Designing a minibinder against the acid stress chaperone HdeB

The target is HdeB from Hyphomicrobiales: MKKTLSVVLLAITCLSSLPVKAQQLDLSTVTCKDFVTSDKDTIGLIMMWLVGFYAAQDAKPIVDFDKMKENGGKLGEYCGKNPSHSLITAADDVLK

The starting binder has 64 residues: MSKETAERLLAALQRGFRIITVAVEKKLKKLGEEERKELKKEFSRLVAKYLEVAGAFIEIIENN

Predicted complex (target, then binder):
Amino acid sequence: MKKTLSVVLLAITCLSSLPVKAQQLDLSTVTCKDFVTSDKDTIGLIMMWLVGFYAAQDAKPIVDFDKMKENGGKLGEYCGKNPSHSLITAADDVLK
Amino acid sequence: MSKETAERLLAALQRGFRIITVAVEKKLKKLGEEERKELKKEFSRLVAKYLEVAGAFIEIIENN
Repeated sequence: MKKTLSVVLLAITCLSSLPVKAQQLDLSTVTCKDFVTSDKDTIGLIMMWLVGFYAAQDAKPIVDFDKMKENGGKLGEYCGKNPSHSLITAADDVLK
Repeated sequence: MSKETAERLLAALQRGFRIITVAVEKKLKKLGEEERKELKKEFSRLVAKYLEVAGAFIEIIENN
């Protein structure tokens, strides 16, 4: 049985090959409105990115899955109330 | 977007992926069957999105 992995990967890429917006590729340009109006998978990606971003600023980052979900909720709550704020500013405020 | 900025953003994304992968693995060990199945499904979707975005950054970096 051959997986035709190259063909499958190309098909998956084509199916999800909608252009990624430049703003979504640059975390510093993401607003709170963008964050809270994004689908669940995009929100998850952004949270992962924030984890990596703040890990570079912390010599010994401690990441627990439950704490990460809690932090996502706090950020979502803040961003719902402050849609025009940048996501990074919101994260600096909420995730300390 | 400059090559340098793209490299920093990709590095942060890769770092986050490694950290979350470890956190998910640890959580999976503590979950019952249904909860583990749901987390695996959620993580699989995150992996797919990660590959899409990381690939886009790699393309930017390689074209500069």

The binder lays two helices across a largely hydrophobic site. Target residues L45, M48 and W49 form its middle, with L25 and D26 toward one end and V63, F65 and M68 toward the other. All structures and binding changes here are computed predictions, not laboratory observations. Each design mutates the parent sequence, meaning the best binder so far.

What happens with M1→F, I19→L and E52→R? Binder M1 touches target L25 and D26, I19 meets V51 and V63, and E52 lies against V20. The design underperforms the parent sequence by a wide margin in silico. No reliable bound arrangement emerges, and the three mutations cannot be judged separately.

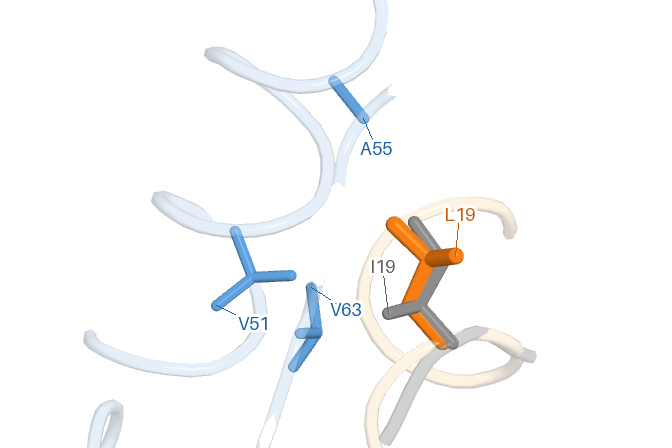
I19→L is overlaid on the parent pose near target V51, A55 and V63, with the old side chain gray, the new one orange and target residues blue. These views use one predicted model apiece and draw its polar contacts as dashes; the text follows the consensus of the predictions, so the two can differ.

How does Y50→F fare, removing the hydroxyl from a ring that rests on target M48? In silico it underperforms severely, leaving the binder without a convincing placement. The hydroxyl appears to matter, although packing against M48 does not explain why.

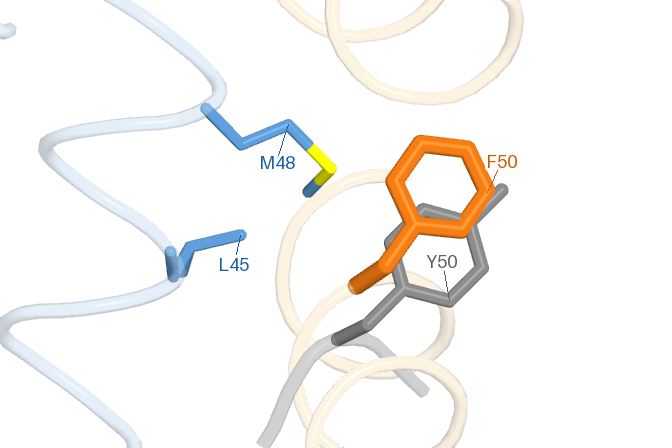
Y50→F is shown with target L45 and M48.

What about L9→I, where the leucine lies against target D26 and W49 and makes a backbone hydrogen bond to W49? This design outperforms in silico and becomes the parent sequence. I9 only grazes target D26, L27 and W49, but binder R15 gains packing on G52 and A55, and binder K49 on D41. Some contacts disappear, including binder F57 with target W49. The benefit may come from a small resettling of the helices.

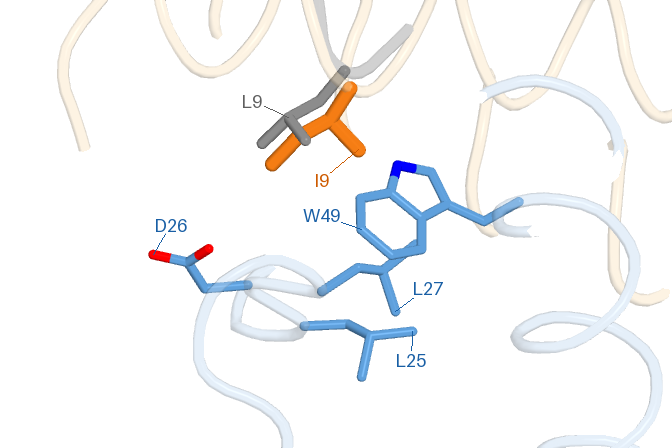
L9→I is shown with target L25, D26, L27 and W49.

Binder I20, L46 and Y50 all touch target M48, with I20 also reaching M68 and L46 reaching G44. What follows from I20→V, L46→M and Y50→P? The result greatly underperforms in silico, with no dependable pose. Proline probably disturbs the second helix, though its effect is not isolated.

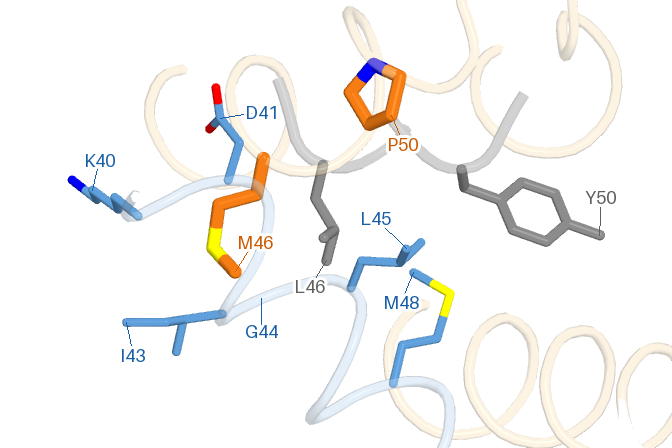
L46→M and Y50→P are overlaid on the parent pose near target K40, D41, I43, G44, L45 and M48.

What does E42→D do, shortening a side chain that forms a salt bridge with target K69? The design performs about level with the parent sequence in silico and is not kept. D42 loses the bridge and just brushes target K40, while binder L13 gains contact with target M48. That bridge seems dispensable.

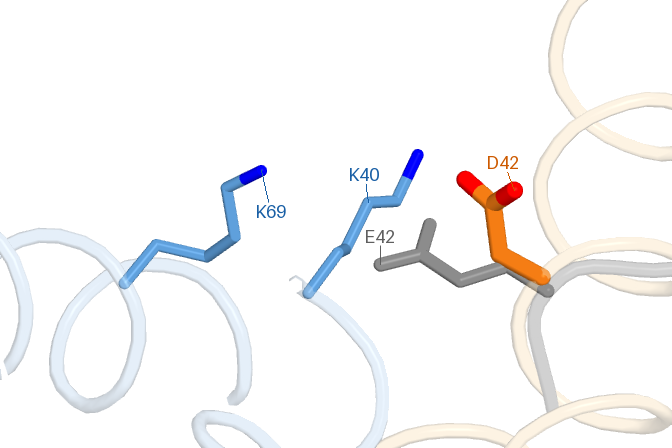
E42→D is shown with target K40 and K69.

How do L13→Y, E42→S and I60→G fare together? L13 sits on target L45 and W49, E42 pairs with target K69, and I60 has no lasting target contact. The combination underperforms heavily in silico, and its placement is uncertain. Tyrosine may crowd the middle of the site, and glycine may loosen the helix.

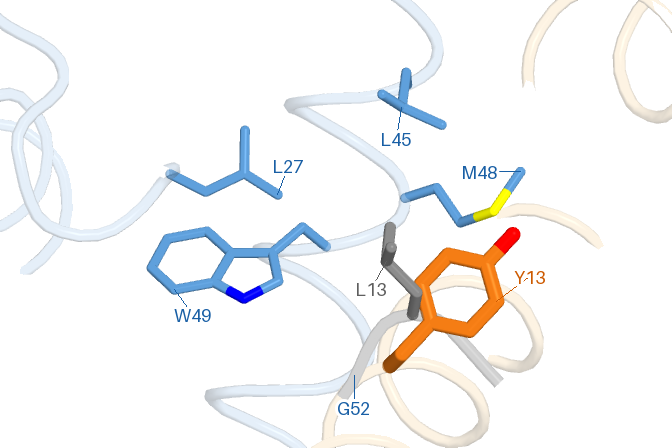
L13→Y is overlaid on the parent pose near target L27, L45, M48, W49 and G52.

What if the same leucine and glutamate undergo L13→S and E42→D, while K27→H replaces a lysine that lies on target F65 and pairs with D66? This underperforms by far in silico, yielding no trustworthy complex. Since E42→D alone is tolerated, suspicion falls on lost hydrophobic packing at position 13 or lost contacts at position 27.

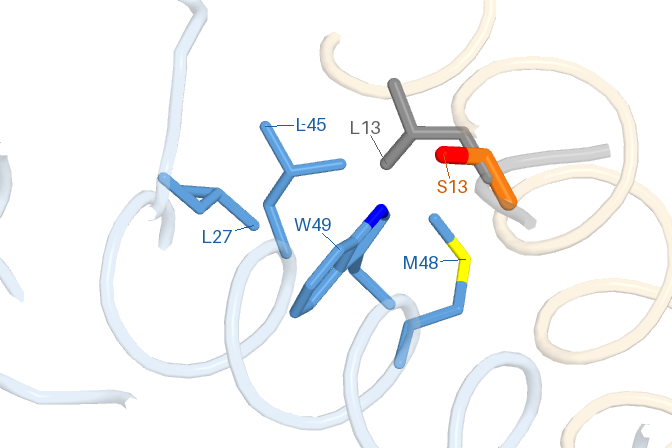
L13→S is shown with target L27, L45, M48 and W49.

What comes of I9→V, E42→D and L46→W? In the parent sequence, I9 skims target D26, L27 and W49, E42 bridges to K69, and L46 fits against G44 and M48. In silico, the design underperforms by a large margin. V9 packs against target W49, D42 has no steady partner, and W46 meets target F65 instead of G44 and M48. Tryptophan may be too large for the leucine's space, though it is not tested alone.

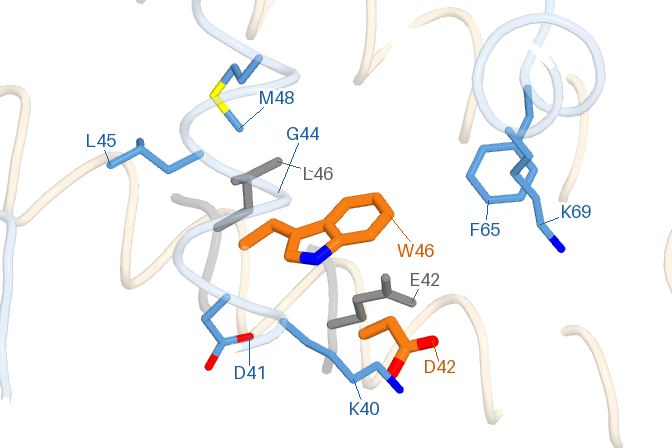
L46→W and E42→D are shown with target K40, D41, G44, L45, M48, F65 and K69.

Binder A23 faces target V63 and F65, and binder K49 lies along D41 and L45. What do A23→F and K49→V bring? The pair underperforms drastically in silico, with no clear binding mode. A ring may not fit where alanine sits, and valine lacks lysine's reach and its charge beside an aspartate.

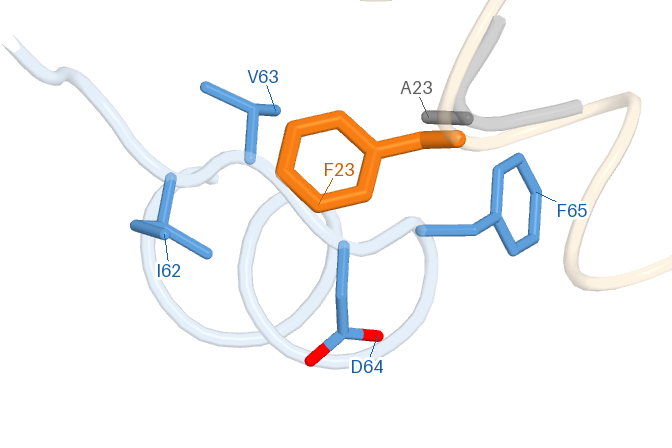
A23→F is overlaid on the parent pose near target I62, V63, D64 and F65.

And A12→H with K27→P, where A12 lightly contacts target M48, W49, G52 and F53, and K27 engages F65 and D66? This design strongly underperforms in silico and cannot be placed with confidence. Crowding by histidine and helix distortion by proline are both plausible causes.

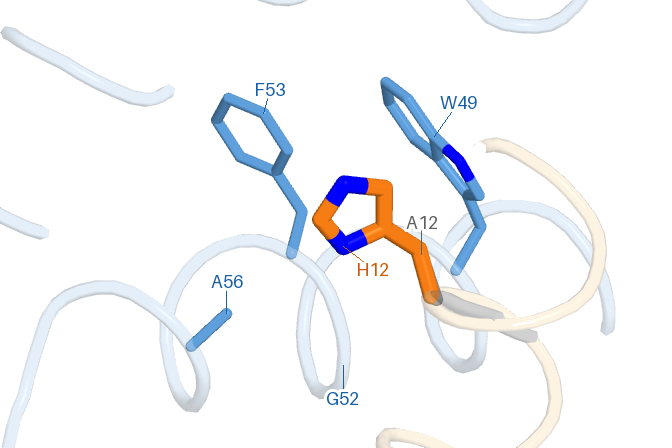
A12→H is overlaid on the parent pose near target W49, G52, F53 and A56.

What happens with I9→N and K41→R, given that I9 grazes target D26, L27 and W49, and binder K41 has no steady target partner? The design outperforms in silico, and both mutations enter the parent sequence. N9 hydrogen-bonds to target W49, binder L13 gains packing on M48, and R41 makes no lasting contact either. An amide plausibly suits the polar groups here, but a contribution from R41 cannot be excluded.

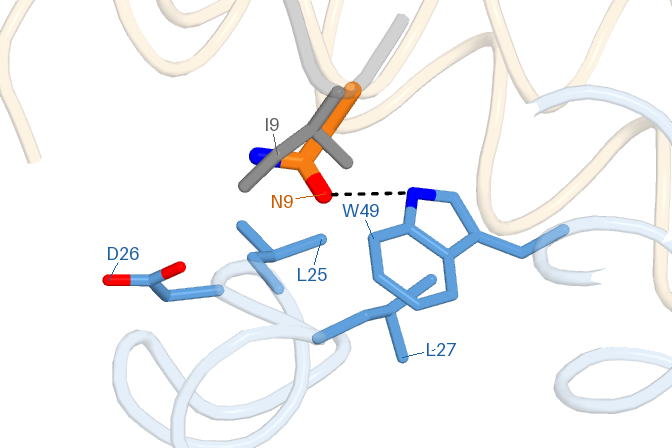
I9→N is shown with target L25, D26, L27 and W49.

How does E25→K fare, reversing a charge that has no regular contact with the target? It roughly matches the parent sequence in silico and is left behind. K25 also stays clear of the target, which likely explains the indifference, although the design gains a salt bridge from binder E42 to target K69.

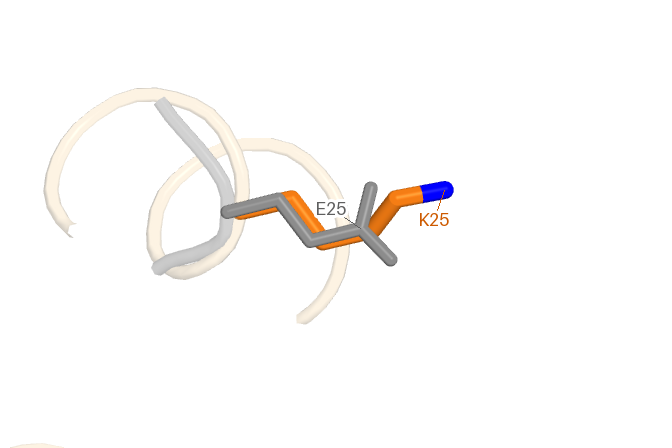
E25→K is shown with no target residue close enough to draw.

What results from L13→Y, K49→E and E52→D? Binder L13 now nestles against target L45, M48 and W49, K49 runs along D41 and L45, and E52 has no regular partner. The design underperforms severely in silico, with no reliable pose. Tyrosine may again be too bulky, and a glutamate near target D41 could be repelled, but neither effect is isolated.

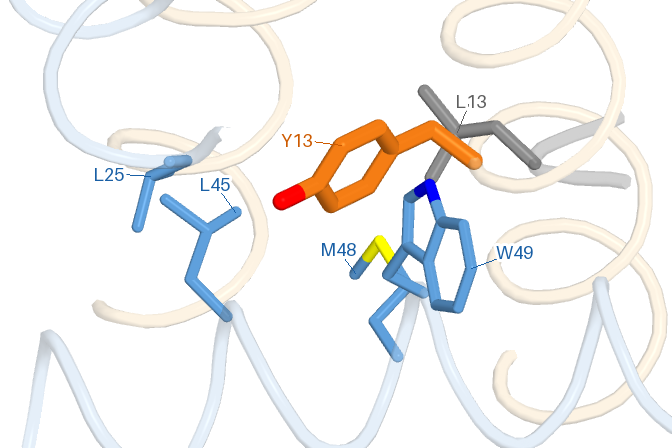
L13→Y is shown with target L25, L45, M48 and W49.

What about M1→T, I20→L and K26→P? Binder M1 touches target L25 and D26, I20 rests on M48 and M68, and K26 just reaches V63. In silico the design is on a par with the parent sequence, which stays. L20 keeps both partners, T1 and P26 have no steady ones, and binder F57 picks up target L27. The M1 contacts look optional, and even a helical proline is tolerated in this combination.

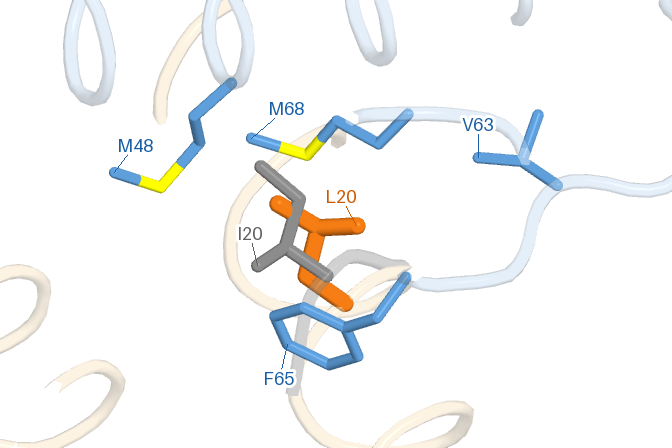
I20→L is shown with target M48, V63, F65 and M68.

How do K40→E, A56→M and F57→Y fare? Binder K40 has no lasting target contact, A56 brushes target L25, and F57 leans on that same leucine. This design outperforms in silico, and all three mutations join the parent sequence. M56 now packs against L25, while Y57 keeps the ring contact and adds a hydrogen bond to the L25 backbone. E40 finds no partner, and binder A23 gains contact with target V63. A closer fit around L25 probably helps, though no single mutation can take the credit.

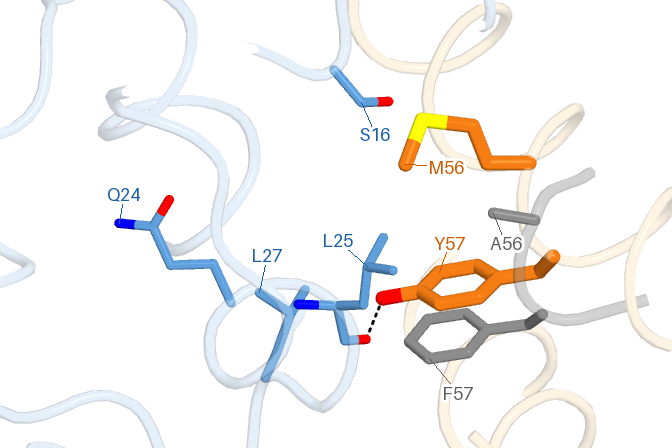
F57→Y and A56→M are shown with target S16, Q24, L25 and L27.

Binder F17 and Y50 both rest on target M48, and E42 pairs with target K69. What do F17→A, E42→F and Y50→K do? Together they greatly underperform in silico, leaving the bound arrangement in doubt. Taking both rings away from M48 likely weakens the hydrophobic center.

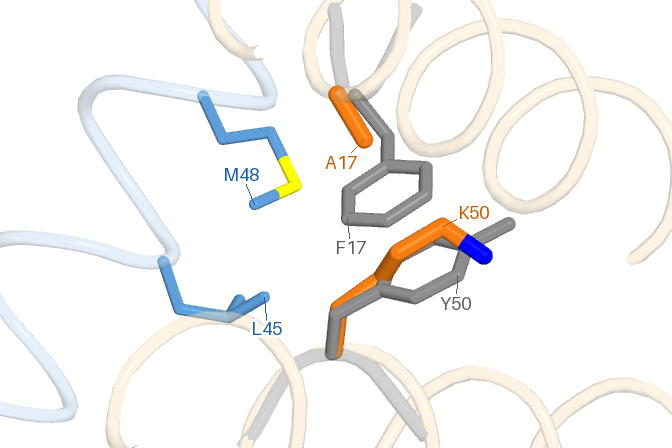
Y50→K and F17→A are overlaid on the parent pose near target L45 and M48.

What follows from A12→F, F17→G and E59→I, where A12 sits against target W49 and F53, F17 covers M48, and E59 has no steady partner? In silico the combination underperforms heavily, and no convincing complex emerges. Phenylalanine may overfill the space at position 12, while glycine removes a ring from M48 and may destabilize the first helix.

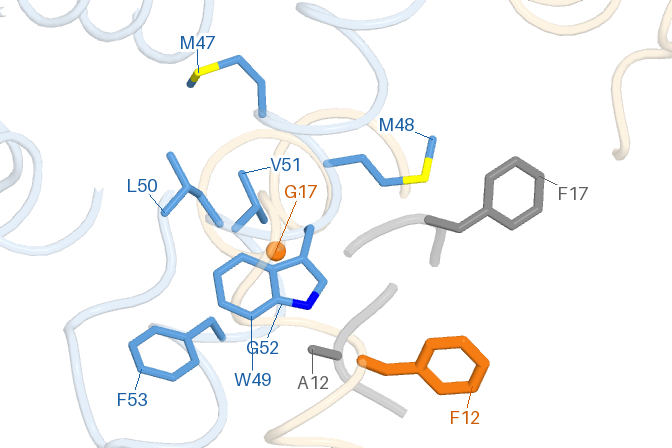
A12→F and F17→G are overlaid on the parent pose near target M48, W49, G52 and F53.

And K27→N, L46→I and K49→R? Binder K27 lies on target F65 and bridges to D66, L46 fits against G44 and M48, and K49 touches D41 and L45. The design underperforms in silico, though less severely than the other losing designs. N27 keeps F65 but loses D66, and I46 keeps G44 but loses M48. R49 bridges to target D39, hydrogen-bonds to T42 and still meets L45. These new polar contacts apparently do not offset the losses, which include binder V22 and A23 slipping off target V63.

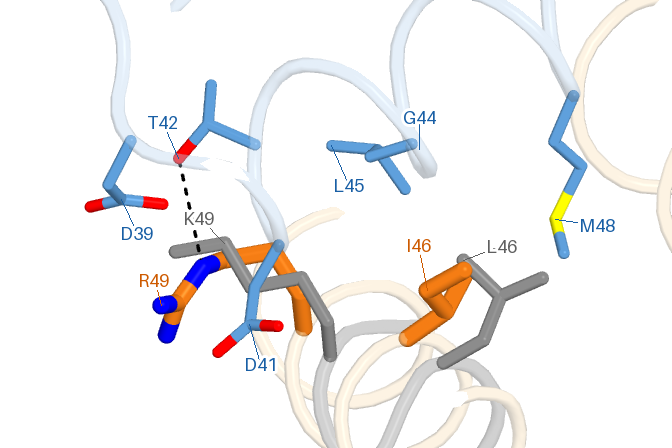
K49→R and L46→I are shown with target D39, D41, T42, G44, L45 and M48.

The best design overall carries L9→N, K40→E, K41→R, A56→M and F57→Y, and it far outperforms the starting binder in silico, with a confidently predicted interface: MSKETAERNLAALQRGFRIITVAVEKKLKKLGEEERKELEREFSRLVAKYLEVAGMYIEIIENN

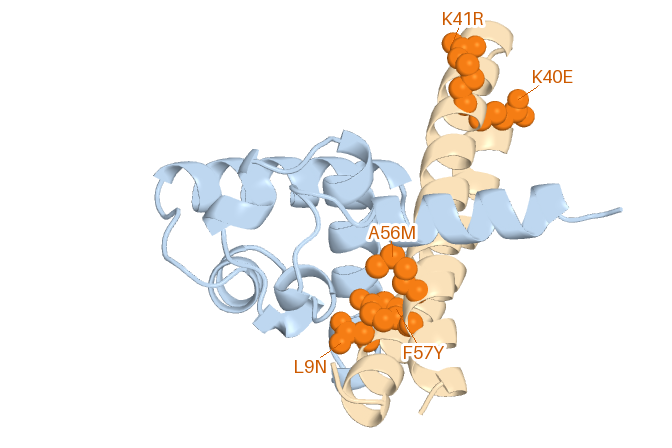
The final complex shows the target in pale blue and the binder in pale orange, with the side chains that differ from the start as orange spheres.

The predictions favor a binder that surrounds target M48 with hydrophobic side chains: aliphatic residues at binder positions 13, 20 and 46, phenylalanine at 17, and tyrosine rather than phenylalanine at 50. They favor keeping alanine at 12 and 23, where space looks tight, and lysine at 27 and 49, near target D66 and D41. At the L25 end of the site, they favor methionine at 56 for packing, tyrosine at 57 for a hydrogen bond to the target backbone, and asparagine at 9, which in the final model hydrogen-bonds to target D26, W49 and the backbone of L27.

Binder positions 1, 25 and 42 appear more forgiving. The changes to avoid, mostly inferred from combined mutations, are rings at 12, 13, 23 or 46, stripping side chains away from target M48, losing the positive charge at 27 or 49, and glycine or proline at the helical positions that carry the interface.